Nanobody design against a DUF222 domain-containing protein from Dyella jiangningensis

The surface covered by the nanobody is a largely helical face of this DUF222 protein, bordered by loops and mixing nonpolar side chains with polar and charged ones. Every structure and outcome here comes from computation, and no affinity is measured.

Target sequence: MNETLYPATDALDLARSLLAIATEACDAGTMSEELADSLRLAAEGLAADLAEWRSQQADTLSARANMAINWALIDLDAVAQFSKLMACTHLTDPCAVRLLTIIKHTTDRAAQSLVTSGVRIALVSAVHDGHLAGNMP

Starting nanobody: QVQLVESGGGLVQAGGSLRLSCAASGSTSSILVVGWYRQAPGKERELVAAIIIISGRAYYADSVKGRFTISRDNAKNTVYLQMNSLKPEDTAVYYCAANVVGRTSAYWGQGTQVTVSS

Predicted complex (target, then binder):
Amino acid sequence: MNETLYPATDALDLARSLLAIATEACDAGTMSEELADSLRLAAEGLAADLAEWRSQQADTLSARANMAINWALIDLDAVAQFSKLMACTHLTDPCAVRLLTIIKHTTDRAAQSLVTSGVRIALVSAVHDGHLAGNMP
Amino acid sequence: QVQLVESGGGLVQAGGSLRLSCAASGSTSSILVVGWYRQAPGKERELVAAIIIISGRAYYADSVKGRFTISRDNAKNTVYLQMNSLKPEDTAVYYCAANVVGRTSAYWGQGTQVTVSS
């Protein structure tokens, strides 16, 4: 339905998509450099979109919601940095397994922080310039 | 074992548009992420866009955000890259790569040339 439109997407669903990827890689004990690069890009994008969304909501969010979203942003940045490390270096197998575990757990913690925020965060895909397009969700 | 075939490249004037296609065949159910990469002469290959297959959500490098759109057609096992507002610096060979868990590298297509004239 939505492959021809610019849909709004729940930030938690996006975080859970990243978690699914990280979990599969952790279970497999390996992640290709290309998959790690894609995960880095996705974590960076989600963090940027979430930060922008929050900046537009500052007056309406409780202190608890704001703090929980802040923790999610910190963890998404960490996921991006750990994924960058996976993509940029050829770690030994024990180090790679540990980093995959960290990526999985950090992504999971980001998703949990979004649950803890108690708010539904609908992110709108930009059309050309990265800003809200006013499209139906 | 996954095979990828890119198409849609060509010559276009600055400000123009092109749509690249990446048709996947073989064990396509094992694909988790498809990424579009580009490599200009004398430069390293860079990831410009990725789509997470299970969610359909796309992510973009800053240099192309707002101009490029990655999408998928589930029925055709094809991922697209719509490139709008093209600039001469977008000139490169574009490759799609399919990322699967359990491999040390992605499956790659052959590449398709995109040339943007000023």

The helical part of the surface draws on target residues from Leu14 to Ala28 and from Glu33 to Asp49. The loop part includes Thr9, Thr30, Ser32 and Leu123 to Ser125. Numbering runs sequentially along each chain and follows no antibody scheme.

Each candidate is a mutation of the template, meaning the best design so far. The first template is the starting nanobody, which has no reliably modelled position on the target.

1. Status of Y59I: predicted affinity diminished versus the template. The mutation trades an aromatic ring and its hydroxyl in CDR2 for a smaller, branched hydrocarbon. Neither version docks convincingly, so contacts cannot explain the decline. Tyr59 stays.

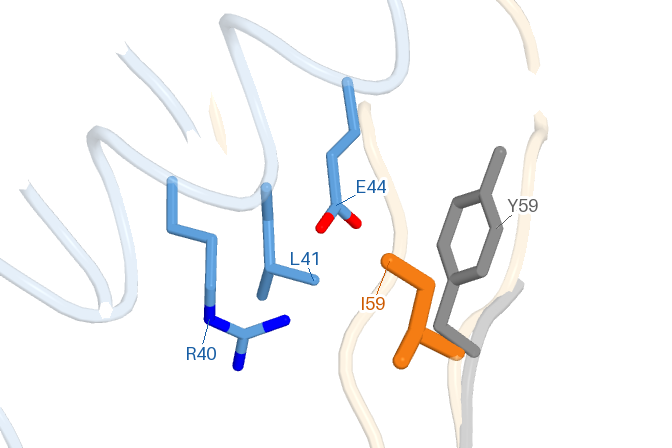
Y59I near target Arg40, Leu41 and Glu44, with the old binder laid onto the new pose and the old side chain in gray, the new one in orange and target residues in blue. These views use one predicted model apiece and draw its polar contacts as dashes; the text follows the consensus of the predictions, so the two can differ.

2. A106K: a worse binder, by prediction. A long, positively charged side chain replaces a methyl group in CDR3. Placement on the target remains uncertain, leaving no lost contact or clash to point to, and the template keeps Ala106.

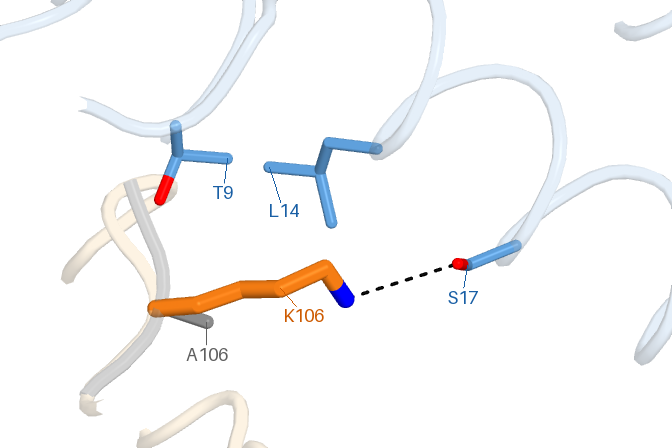
A106K beside target Thr9, Leu14 and Ser17, with the old binder laid onto the new pose.

3. With N99H, modelled binding worsens. Histidine can still form hydrogen bonds, but its ring is bulkier than the amide it replaces in CDR3. Without a dependable pose for either design, the cause is unresolved. Asn99 is retained.

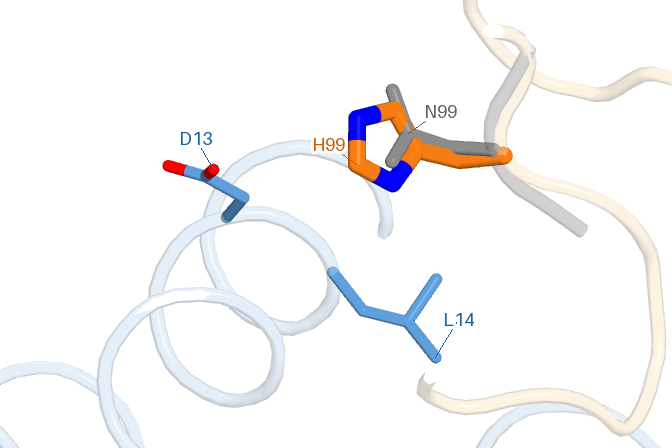
N99H with target Asp13 and Leu14, the old binder superimposed on the new pose.

4. Status of V33Q: computed affinity falls below the template's. This CDR1 position goes from compact and nonpolar to longer and polar. The nanobody still has no settled site, so the result cannot be tied to a target residue. Val33 stays.

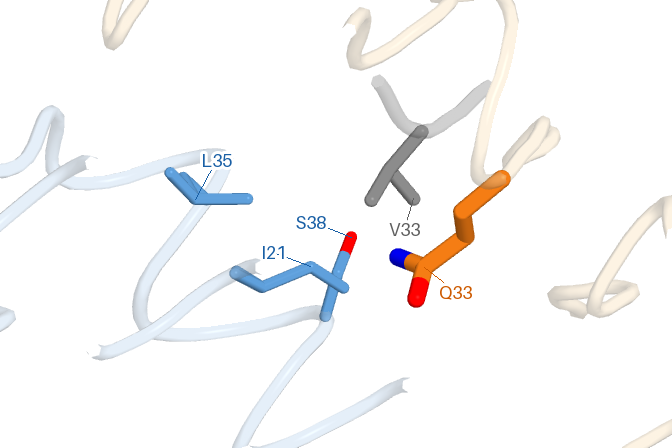
V33Q with target Ile21, Leu35 and Ser38.

5. S105A: a weaker predicted binder. The mutation removes a hydroxyl from CDR3, but both models are too uncertain to show whether that group has a partner. The template keeps Ser105.

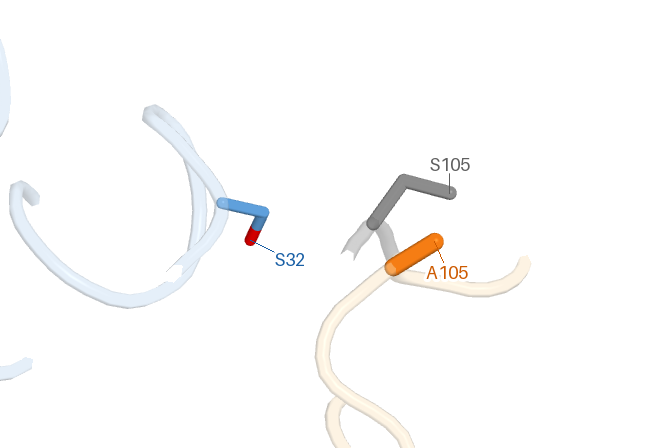
S105A next to target Ser32, with the old binder laid onto the new pose.

6. For N99R, the prediction is that binding worsens. Arginine adds length and positive charge to CDR3, and the docking stays ambiguous. Both replacements for Asn99 are larger than it is, which may matter, though no contacts support the idea. The mutation is dropped.

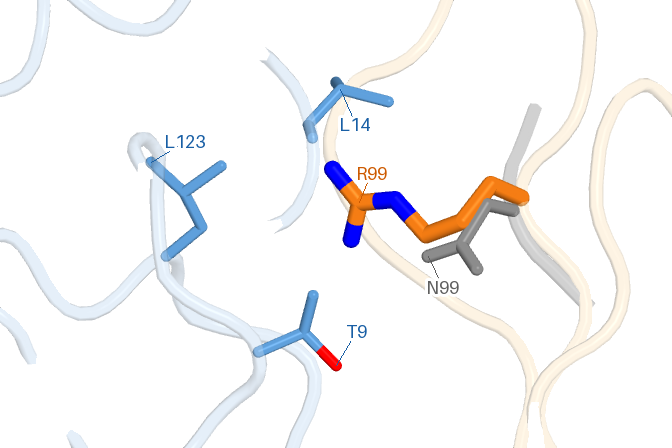
N99R with target Thr9, Leu14 and Leu123, the old binder superimposed on the new pose.

7. Status of A106H: expected affinity reduced relative to the template. Like lysine, histidine puts a larger polar group at this CDR3 position without yielding a trustworthy pose. A preference for a small residue is a tentative reading of the pair. Ala106 remains.

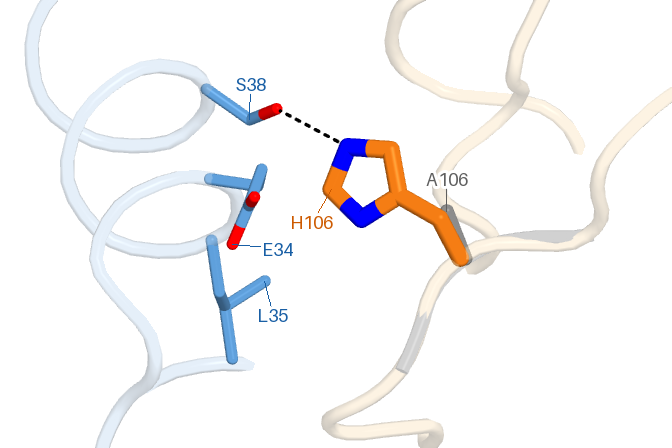
A106H near target Glu34, Leu35 and Ser38, with the old binder laid onto the new pose.

8. R57D: a poorer binder in the model. The mutation shortens a CDR2 side chain and turns its charge from positive to negative. Neither design is placed well enough to say which change counts. Arg57 is kept.

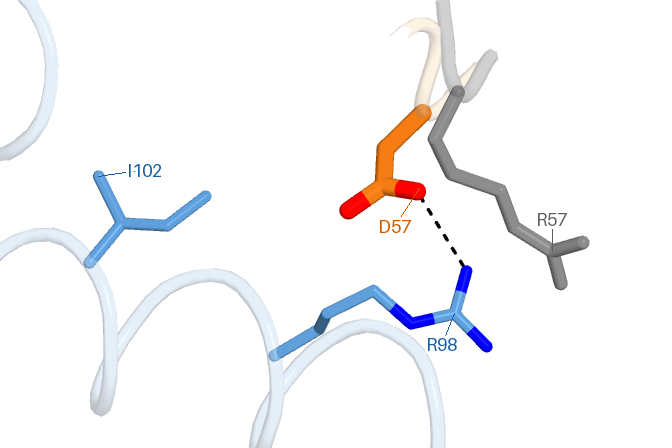
R57D with target Arg98 and Ile102, the old binder superimposed on the new pose.

9. With V101N, predicted binding improves. The nanobody now takes up a defined position, with Asn101 in CDR3 grazing target Glu24, Ala25 and Ala28. An amide plausibly suits this partly polar spot better than valine does, although such light contact hardly explains why the whole complex settles. V101N enters the template.

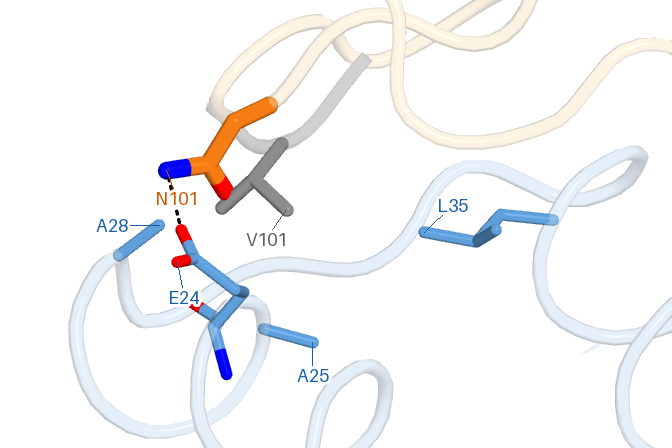
V101N with target Glu24, Ala25, Ala28 and Leu35.

10. Status of V33I: predicted affinity sharply diminished versus the template. Val33 in CDR1 rests against target Leu35, whereas the isoleucine variant loses its reliable placement altogether. Isoleucine is similarly nonpolar and only one carbon larger, so the likely lesson is that space here is tight. The earlier decline with glutamine, also larger, is consistent with this. Val33 stays.

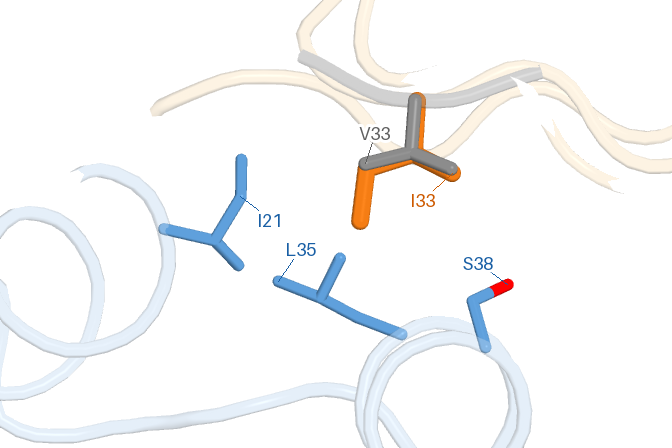
V33I with target Ile21, Leu35 and Ser38, the variant laid onto the earlier design's pose.

11. A50I: a better binder, by prediction. Ala50 in CDR2 only brushes target Ser38 and Leu41, while Ile50 sits firmly against both and reaches Ala42. The larger hydrocarbon probably fills space that alanine leaves open over this mostly nonpolar patch. The pose also moves. Binder Tyr37 now lies against target Glu34, binder Arg45 forms a salt bridge with that glutamate, and binder Tyr59 hydrogen bonds to target Asp49. In exchange, binder Val33 leaves target Leu35, binder Leu47 leaves target Ser38, and binder Asn99 gives up a hydrogen bond to the Leu35 backbone. The gain may therefore reflect both local packing and the rearrangement. A50I joins V101N in the template.

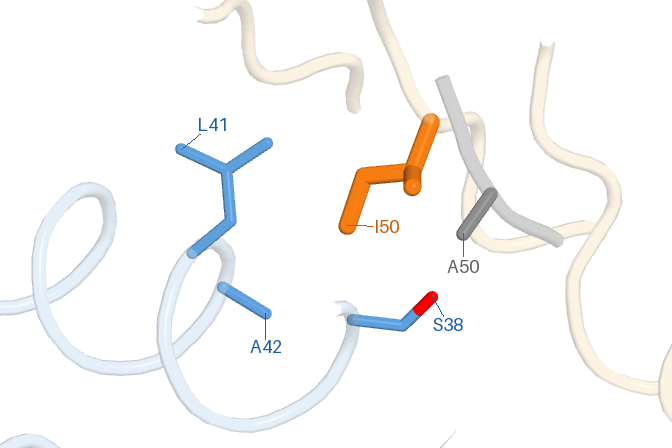
A50I with target Ser38, Leu41 and Ala42.

12. In the case of R57F, computed binding worsens. Arg57 in CDR2 lies along target Leu14 and forms a salt bridge with target Asp49. Phenylalanine keeps the Leu14 contact and adds target Thr9, Val124 and Ser125, but cannot pair with the acid. As the pose shifts, binder Tyr37 and Arg45 lose their hold on target Glu34, while binder Trp108 gains a hydrogen bond to it and binder Asn99 regains its bond to the target Leu35 backbone. Broader packing apparently does not repay the lost charge pairing. Aspartate, the other replacement tried, also removes the positive charge. Arg57 is retained.

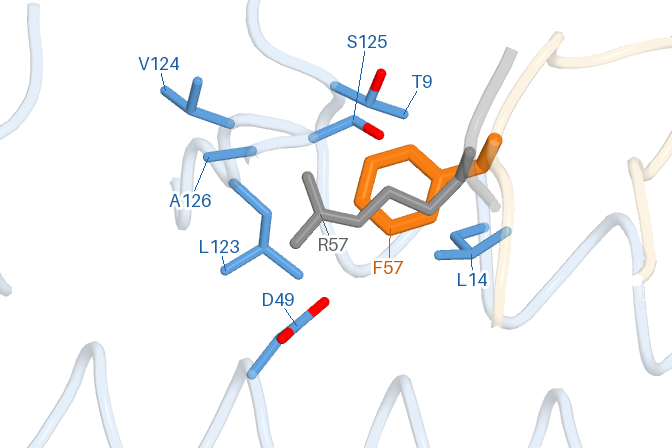
R57F with target Thr9, Leu14, Asp49 and Leu123 to Ala126.

13. Status of G102Y: modelled affinity lower than the template's. Gly102 in CDR3 hydrogen bonds through its backbone to target Glu24. Tyrosine makes no persistent contact with the target despite its size, and the bond from binder Tyr59 to target Asp49 disappears as well. Glycine may allow a loop shape that a residue with a side chain adopts less easily. Gly102 stays.

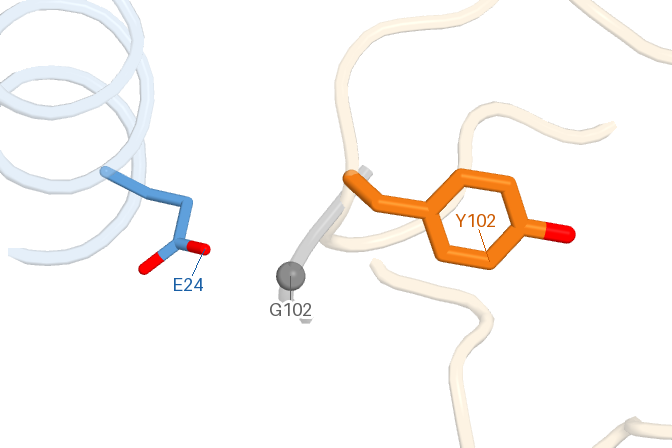
G102Y with target Glu24.

14. T104D: a far better predicted binder. Thr104 in CDR3 leans on target Thr30 and hydrogen bonds through its backbone to target Ser32. Asp104 replaces these with a hydrogen bond to Thr30, a loop residue whose hydroxyl is a natural partner for a carboxylate. The nanobody repositions, restoring the contact of its Val33 with target Leu35 and the bond from its Asn99 to the Leu35 backbone. The backbone of binder Ala106 now bonds to target Glu34, while binder Tyr37 and Arg45 release that residue. A gain this large probably owes as much to the new seating as to the aspartate's own bond. T104D is carried forward with A50I and V101N.

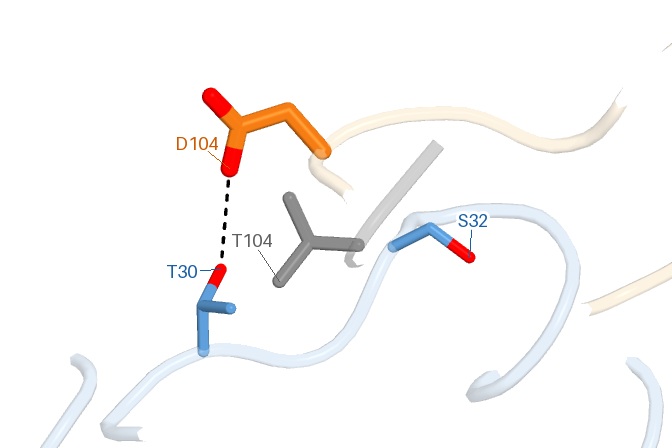
T104D with target Thr30 and Ser32, the old binder laid onto the new pose.

15. With L32F, predicted binding worsens greatly. Leu32 in CDR1 only skims target Glu24, whereas phenylalanine presses against target Ile21 and Leu35. Those are chemically suitable partners, but the pose moves. Binder Val33 loses Leu35, and binder Asn99 loses both its contact with target Glu34 and its bond to the Leu35 backbone. New interactions of binder Tyr37 with Glu34 and of the binder Gly102 backbone with Glu24 do not compensate. The ring seems to claim Leu35 at the expense of the residues already fitted around it. Leu32 stays.

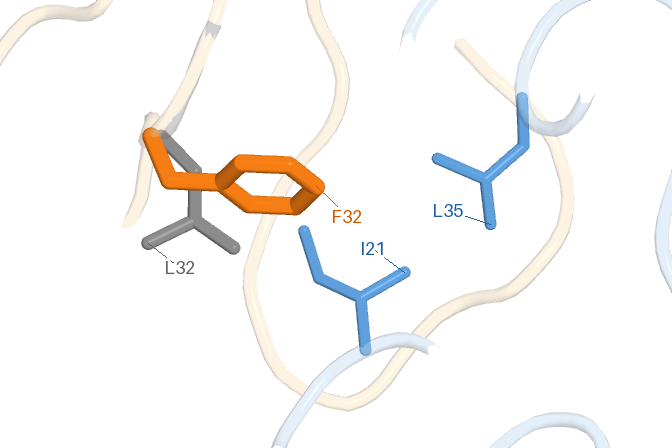
L32F with target Ile21 and Leu35, the old binder laid onto the new pose.

The best design overall is A50I/V101N/T104D. It is predicted to bind far better than the starting nanobody, and its interface is modelled with confidence.

Final nanobody: QVQLVESGGGLVQAGGSLRLSCAASGSTSSILVVGWYRQAPGKERELVAIIIIISGRAYYADSVKGRFTISRDNAKNTVYLQMNSLKPEDTAVYYCAANVNGRDSAYWGQGTQVTVSS

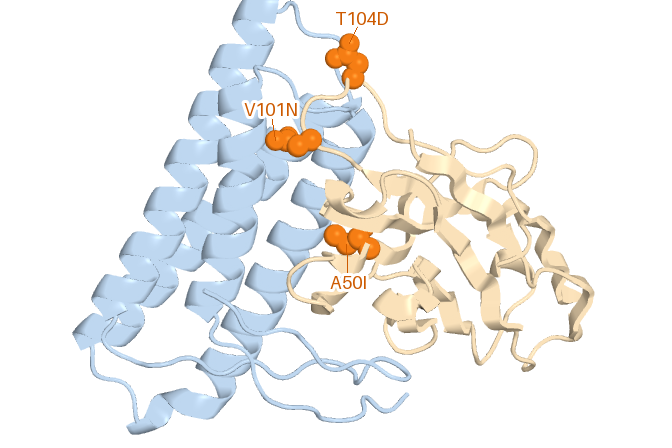
The whole final complex, with the target in pale blue, the binder in pale orange and the side chains that differ from the start as orange spheres.

The predictions favor a binder that covers the helix from target Glu34 to Asp49 with well-fitted nonpolar side chains. Binder Ile50 supplies a branched hydrocarbon over target Ser38, Leu41 and Ala42, and binder Tyr59 spreads its ring across Leu41, Ala42, Gly45 and Leu46. Framework Leu47 rests on target Asp37 and Leu41, while the compact binder Val33 meets target Leu35.

Around that core, the models favor specific polar partners. Binder position 57 suits a long, positive side chain: arginine pairs with target Asp49, lies against Leu14 and Ser125, and bonds to the Leu123 backbone. In CDR3, short polar residues do the work, with Asn99 bonding to the backbone of target Leu35, Asn101 to the backbone of target Glu24, and Asp104 to target Thr30. Target Glu34 takes hydrogen bonds from the binder's Ala106 backbone and framework Trp108.

The predictions chiefly argue against extra bulk at binder positions 32 and 33, and also against removing the positive charge at 57 or putting a large residue in place of Gly102. They give weaker warnings against enlarging Asn99 or Ala106 and against Y59I and S105A, since these were tried only without a reliable pose. Added nonpolar contact is favored over the patch around target Leu41, but not where it comes at the cost of the salt bridge to Asp49 or the fit around Leu35.